Scientist: The target is an S-protein homolog from Camellia sinensis: MKKSFIPLVILTFHLLCSTTMSGLFPSYWVYIINNLPANSNSLQVHCQSKDDDLGMRTLQTNQEFNWFFRVNLIGTTLFFCHFYWNTKDISFAVYDSRLDSYCSTALQDNYCYWSVRADGFYISNDEMTWIEINNWPS

The starting antibody Fv is: VH: QVQLVQSGAEVKKPGASVKVSCKAFGYTFADYRIHWVRQAPGQGLEWVGWINGDNGQTNYAQKFQGRVTMTRDTSISTAYMELSRLRSDDTAVYYCARRVSKIRYLDIWGQGTMVTVSS VL: DIQMTQSPSSVSASVGDRVTIACRASESIYYKLNWYQQRPGKAPQLLIYAADKLQSGVPSRFSGSGSGTDFTLTINSLQPEDFATYYCQQSIQQSTTFGGGTKLEIK

The two are predicted to dock like this:
Amino acid sequence: MKKSFIPLVILTFHLLCSTTMSGLFPSYWVYIINNLPANSNSLQVHCQSKDDDLGMRTLQTNQEFNWFFRVNLIGTTLFFCHFYWNTKDISFAVYDSRLDSYCSTALQDNYCYWSVRADGFYISNDEMTWIEINNWPS
Amino acid sequence: QVQLVQSGAEVKKPGASVKVSCKAFGYTFADYRIHWVRQAPGQGLEWVGWINGDNGQTNYAQKFQGRVTMTRDTSISTAYMELSRLRSDDTAVYYCARRVSKIRYLDIWGQGTMVTVSS
Amino acid sequence: DIQMTQSPSSVSASVGDRVTIACRASESIYYKLNWYQQRPGKAPQLLIYAADKLQSGVPSRFSGSGSGTDFTLTINSLQPEDFATYYCQQSIQQSTTFGGGTKLEIK
Repeated sequence: MKKSFIPLVILTFHLLCSTTMSGLFPSYWVYIINNLPANSNSLQVHCQSKDDDLGMRTLQTNQEFNWFFRVNLIGTTLFFCHFYWNTKDISFAVYDSRLDSYCSTALQDNYCYWSVRADGFYISNDEMTWIEINNWPS
Repeated sequence: QVQLVQSGAEVKKPGASVKVSCKAFGYTFADYRIHWVRQAPGQGLEWVGWINGDNGQTNYAQKFQGRVTMTRDTSISTAYMELSRLRSDDTAVYYCARRVSKIRYLDIWGQGTMVTVSS
Repeated sequence: DIQMTQSPSSVSASVGDRVTIACRASESIYYKLNWYQQRPGKAPQLLIYAADKLQSGVPSRFSGSGSGTDFTLTINSLQPEDFATYYCQQSIQQSTTFGGGTKLEIK
């Protein structure tokens, strides 16, 4: 996959050198939001992809972190997170191509907002309509 | 057409509480968050917090945690902000503003409510 | 919290001038910066969102630029109604913050 111009010359042969290349590689924001009860123990989250380790993050209630990326051409972009709260932990994909329908917007960029709650894990593209995707283990 | 209309000015003594209302017109109230932002005389804008019109979830600035309570009544499309244990440095104009849900900017603002705290 | 620093705190200019106002974030906010205009005695109004996108009804003499930590609001050919205070705001966090403001005064 080639995303850049080679210095002047090979722009048309690969279908990679279009002024609309941003439309071929959708971009995403992912937000992890701690919506656990106030005065609850903090949430620890470790997110990563094949190529990027975003590090361990400690979030108090209502705190969040986020990142931005463009999906790769073959649709194999994957970010997964490991969540720790109290004595519970769980790991799952917070972005992969199966989640595109939950995150798609009519805007320039797509949004995968994750609300981490005591009763489960919810996804939204607008932070108003939420769909439960996973739950904490019992 | 779309607008936010706030309650009138209030004069309070230190230690009292004030409750400001913000009524929405021309859009579906439950689809948006309402932010509260204050401005002391001659000063800049200070974020107080937000409330989700749909489920009533709130987020308060640390400075106001424990003194501010935000509520809403979806049946009358109205958000409320209550600030307790008032001090003279709480004297300010208090604005409500609607947040666009996908991008987190404030597109519609109320006219402001002056709250004066004096002995 | 992310701190937003505006400069200058005030500027004097004449009708027809080009004016530039700066805003700096204490950490990267990507393009998640908005600009608001507040005329004397009025509520703020959204001017620019996502660093460079004009809100509906905003004249094209206003433009925004920048990304990361450094952002600029530019007003080309200043008009009498543009004498106001301008605020930047980061919207990358739900606990949003505003810059200290830049007051644009008539010379």

Where do they meet?

Colleague: On target strands bearing Trp29, Tyr31, Glu64, Tyr111 and Tyr113, and loops bearing Leu107, Asp109, Asp126 and Glu127. Prefixes H: and L: mark the antibody's heavy and light chains, each numbered sequentially; unprefixed residues are the target's. All structures and binding changes here are predictions, not measurements.

Scientist: What comes of aspartate in place of H:Asn52 with lysine in place of L:Tyr31?

Colleague: Computed binding goes down. H:Asn52 originally rests against Met128, while L:Tyr31 contacts and hydrogen-bonds to Trp29 and Asp109. The variant cannot be placed reliably, so its contacts are unknown.

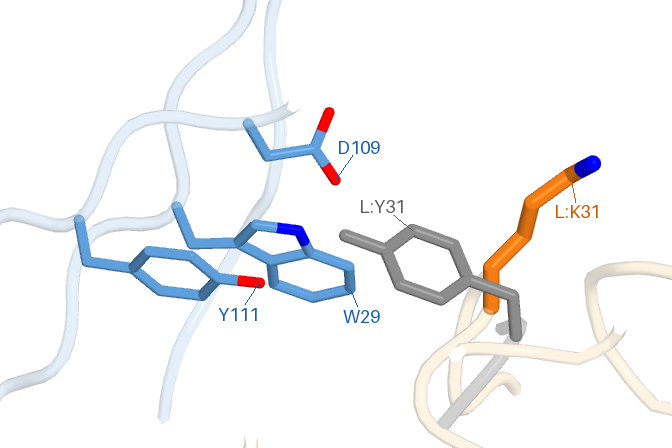
Lysine in place of L:Tyr31 near Trp29 and Asp109, with the old side chain gray, the new orange and target residues blue. Only one of the repeated predictions is pictured each time, with dashes for its possible hydrogen bonds; the description keeps to bonds found in a majority of the models.

Scientist: And threonine in place of L:Ile92 with tyrosine in place of L:Gln94?

Colleague: They are predicted to impair binding severely. In CDR-L3, L:Ile92 lies against Trp29 and Asn66, and L:Gln94 hydrogen-bonds to Glu64 and the Asn62 backbone. Either role may suffer, but no dependable structure emerges.

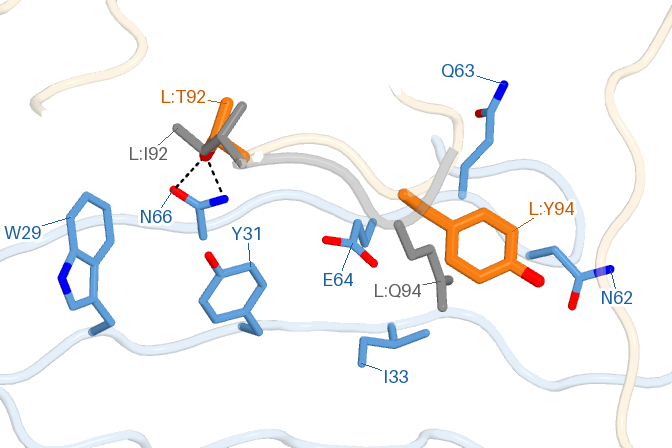
Threonine in place of L:Ile92 and tyrosine in place of L:Gln94, near Trp29 and Glu64.

Scientist: What about histidine in place of H:Arg33 and lysine in place of H:Arg99?

Colleague: The pair is expected to enhance affinity and becomes the parent sequence for the next round. Both arginines form salt bridges with Glu127. Lysine keeps its bridge, while histidine instead hydrogen-bonds to that residue's backbone and touches Met128. H:Gln57 also gains a bond to Asn35. Neither substitution can take sole credit.

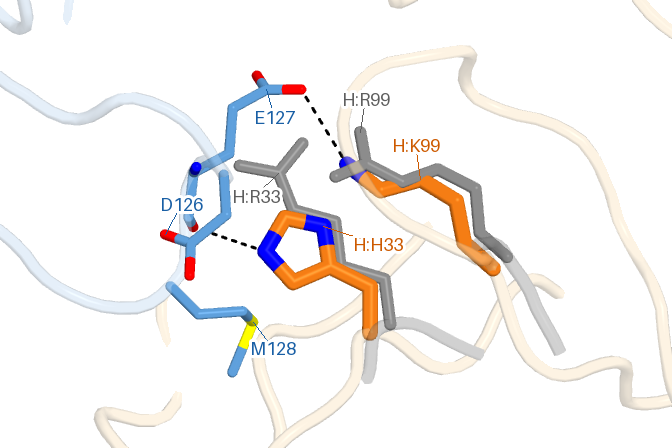
Histidine in place of H:Arg33 and lysine in place of H:Arg99, near Glu127 and Met128.

Scientist: Proline in place of H:Lys102, in CDR-H3?

Colleague: Computed binding goes up sharply, and proline joins the parent sequence. It gives up lysine's contacts with Thr105, Asn125 and Asp126, keeps Leu107 and Tyr111, and settles against Tyr113, preserving the backbone hydrogen bond there. Its compact ring plausibly suits this largely nonpolar patch.

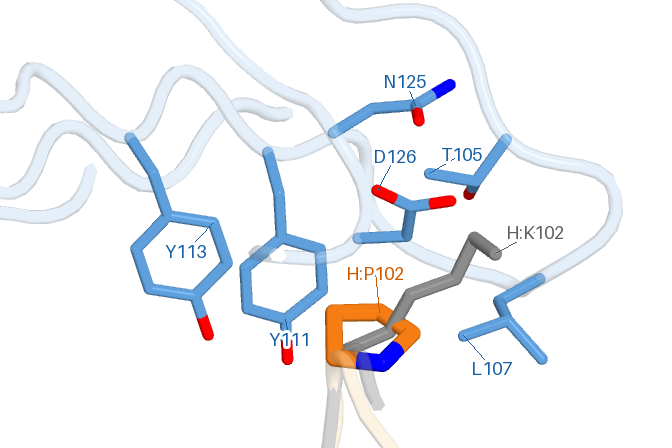
Proline in place of H:Lys102, near Leu107, Tyr111 and Tyr113.

Scientist: How about aspartate in place of H:Asn52 with arginine in place of L:Tyr30?

Colleague: That is predicted to be deleterious. Aspartate loses the Met128 contact and only grazes the similarly charged Glu127. Arginine still meets Trp29 and Phe68, though tyrosine may suit those rings better.

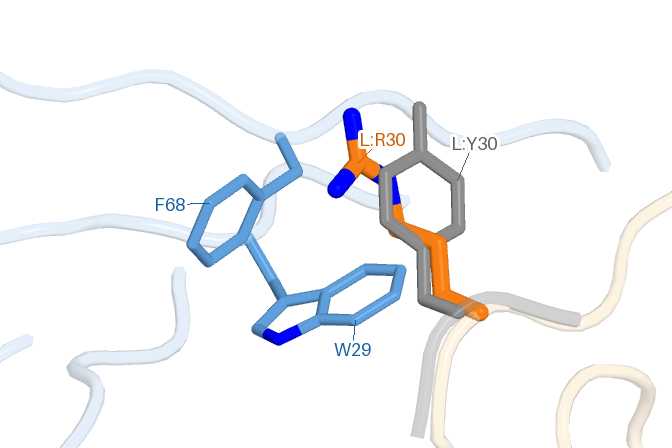
Arginine in place of L:Tyr30, beside Trp29 and Phe68.

Scientist: Lysine in place of H:Ser101, plus tyrosine in place of H:Pro102?

Colleague: This round is expected to reduce affinity greatly. Serine's hydrogen bond to Glu127 disappears, as does the H:Lys99 salt bridge. Tyrosine trades proline's packing against Tyr111 and Tyr113 for Thr105, Asn125 and Asp126. Either substitution could be responsible.

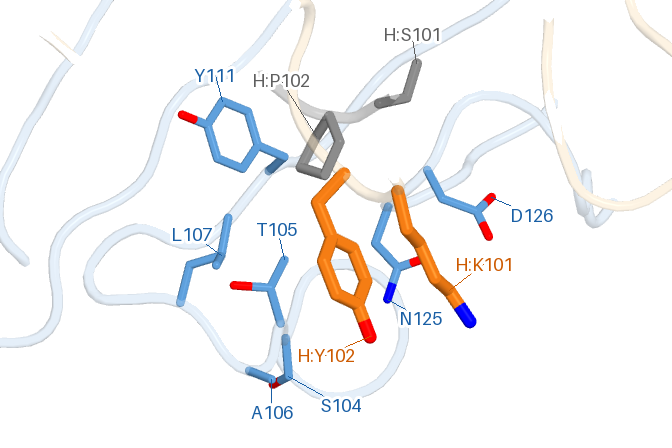
Lysine in place of H:Ser101 and tyrosine in place of H:Pro102, near Leu107 and Asp126.

Scientist: And arginine in place of H:Pro102 alone?

Colleague: Computed binding goes down steeply. Arginine reaches Thr105, Asp126 and the Asn125 backbone but no longer nestles against Tyr113, and H:Ser101 loses its bond to Glu127. Like lysine, it suggests that a long, flexible cation fits poorly here.

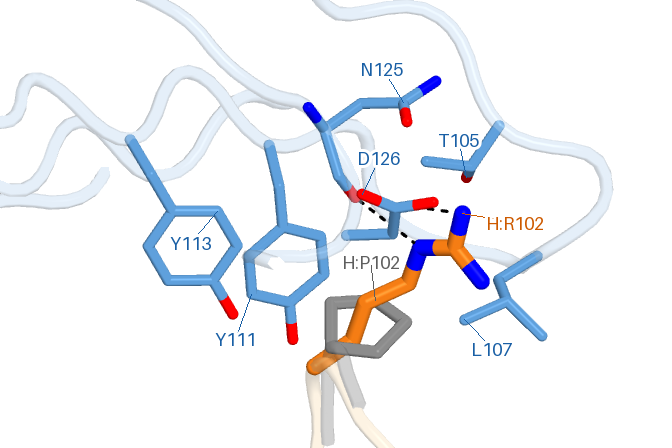
Arginine in place of H:Pro102, near Tyr113, Asn125 and Asp126.

Scientist: What of arginine in place of H:Lys99 with glutamate in place of H:Ile103?

Colleague: Together they are predicted to improve binding, and both enter the parent sequence. Their respective contacts, the Glu127 salt bridge and Leu107 packing, persist. Elsewhere, L:Lys53 gains a hydrogen bond to Gln108, H:Ser101 switches from Glu127 to the Asp126 backbone, and L:Tyr31 loses a bond to Tyr111. These shifts do not clearly explain the gain.

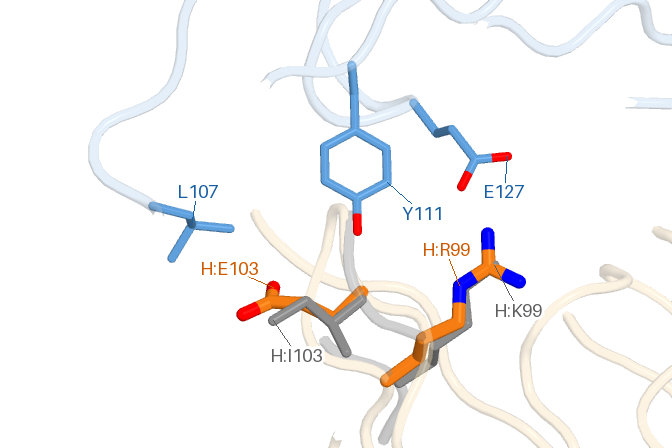
Arginine in place of H:Lys99 and glutamate in place of H:Ile103, near Glu127 and Leu107.

Scientist: Phenylalanine in place of H:Tyr32, with arginine in place of H:Glu103?

Colleague: The combination is predicted to be neutral, so the parent sequence stays. Either ring merely brushes Met128. Arginine adds a salt bridge to Asp109, a hydrogen bond to Gln108 and contact with Tyr111, perhaps offset by H:Pro102 losing its packing against Tyr113.

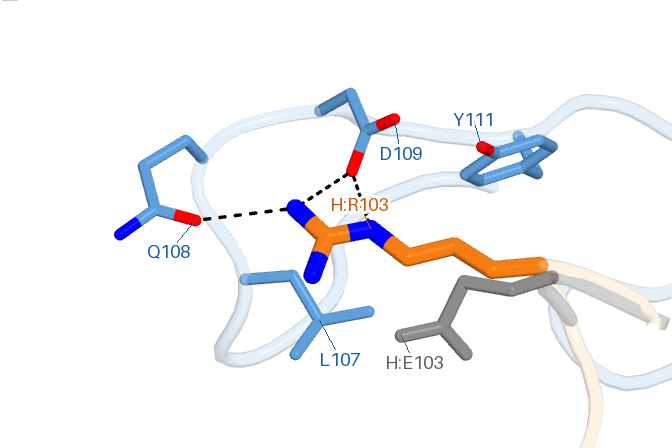
Arginine in place of H:Glu103, near Gln108, Asp109 and Tyr111.

Scientist: Arginine in place of H:His33 and leucine in place of H:Glu103?

Colleague: They are predicted to impair binding. Arginine restores a salt bridge to Glu127, and leucine touches Leu107 as glutamate does. H:Arg104 loses contact with Tyr113, but hydrogen bonds appear elsewhere, so the contacts leave this result unexplained.

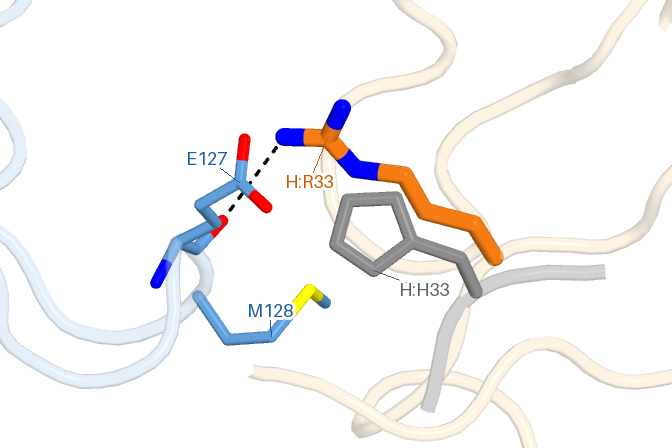
Arginine in place of H:His33, beside Glu127 and Met128.

Scientist: What happens with leucine in place of H:Asn59 and phenylalanine in place of H:Pro102?

Colleague: Computed binding is about level, and neither is kept. Leucine retains the Asn62 contact. Phenylalanine moves from Tyr111 and Tyr113 toward Thr105, Asn125 and Asp126, while H:Glu103 bonds to Tyr111 but nears the negative Asp109. Proline may thus be replaceable, unless leucine masks a cost.

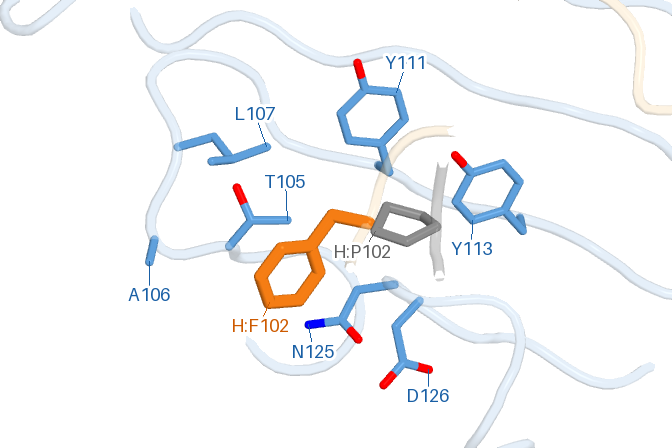
Phenylalanine in place of H:Pro102, near Thr105, Leu107 and Asp126.

Scientist: Asparagine in place of L:Tyr31, in CDR-L1?

Colleague: It is expected to reduce affinity. Tyrosine's packing and hydrogen bonds with Trp29 and Asp109 vanish, and asparagine, probably too short, makes no lasting contact.

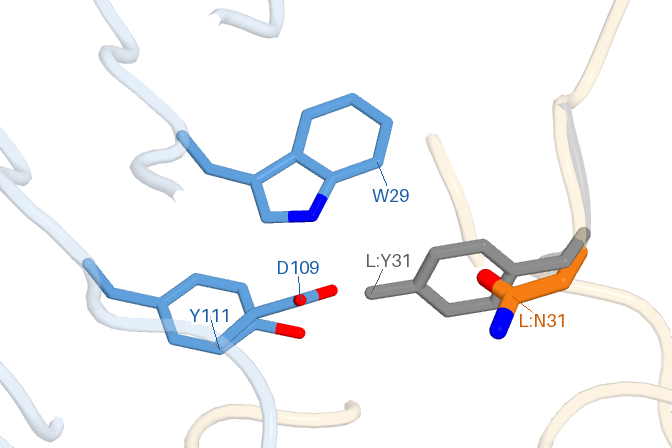
Asparagine in place of L:Tyr31, near Trp29 and Asp109.

Scientist: Tryptophan in place of H:Tyr32, with proline in place of L:Lys32?

Colleague: That is predicted to be strongly deleterious. Tryptophan, like tyrosine, scarcely reaches Met128. Proline still touches Trp29 but loses lysine's packing and hydrogen bond with Tyr111, and neighbouring L:Tyr31 loses its bond to Trp29. A disturbed CDR-L1 seems likely, though the pairing prevents certainty.

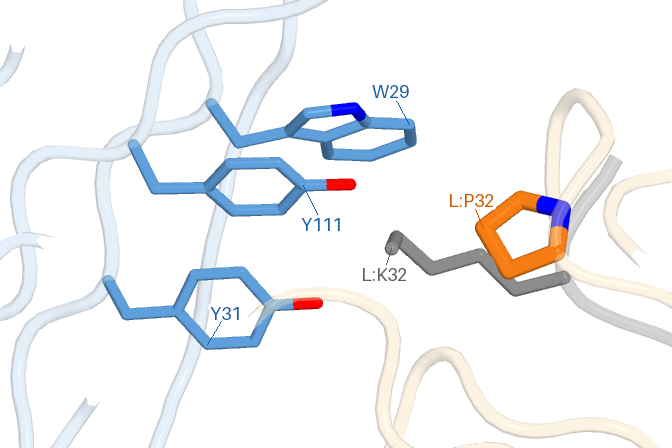
Proline in place of L:Lys32, near Trp29 and Tyr111.

Scientist: Tyrosine in place of H:Asp31 and isoleucine in place of H:Arg104?

Colleague: Computed binding goes far down. H:Asp31 is peripheral, whereas H:Arg104 bridges Glu64 and Glu127 and lies against target Tyr31 and Tyr113. Isoleucine cannot form those salt bridges, a plausible cause, although the variant has no trustworthy placement.

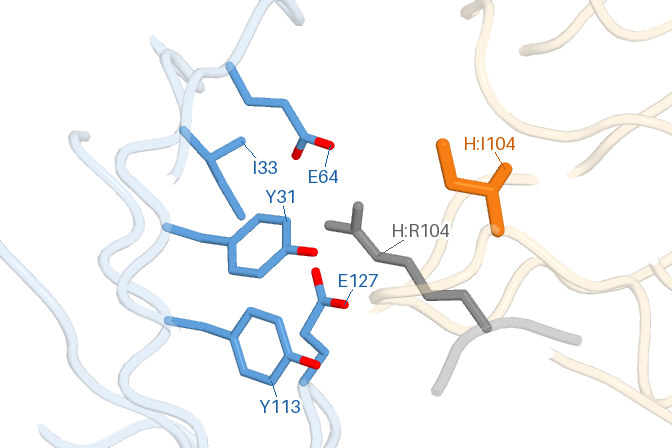
Isoleucine in place of H:Arg104, near Glu64, Tyr113 and Glu127.

Scientist: Which design ranks highest overall?

Colleague: The one carrying H:His33, H:Pro102 and H:Glu103, with H:Arg99 restored, is predicted to bind far better than the start: VH: QVQLVQSGAEVKKPGASVKVSCKAFGYTFADYHIHWVRQAPGQGLEWVGWINGDNGQTNYAQKFQGRVTMTRDTSISTAYMELSRLRSDDTAVYYCARRVSPERYLDIWGQGTMVTVSS VL: DIQMTQSPSSVSASVGDRVTIACRASESIYYKLNWYQQRPGKAPQLLIYAADKLQSGVPSRFSGSGSGTDFTLTINSLQPEDFATYYCQQSIQQSTTFGGGTKLEIK

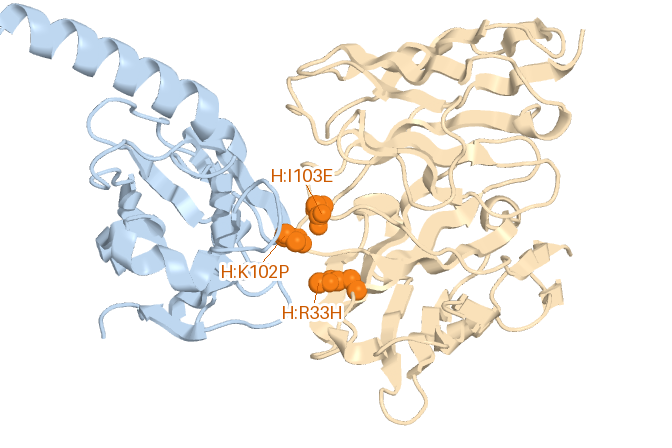
The final complex, with the target pale blue, the binder pale orange and side chains differing from the start as orange spheres.

Scientist: So what does this target want?

Colleague: The predictions favor proline at H:102 against Leu107, Tyr111 and Tyr113, with phenylalanine a possible alternative, and tyrosine at L:31 reaching Trp29 and Asp109. Paired substitutions give less certain support for positive side chains at H:99 and H:104 facing the glutamates, histidine at H:33, L:Tyr30, L:Lys32 and L:Ile92 around Trp29, and L:Gln94 bonding to Glu64. H:103 appears to tolerate either charge. The predictions argue against long cations at H:102, aspartate at H:52, proline at L:32, and assuming that an extra salt bridge means tighter binding.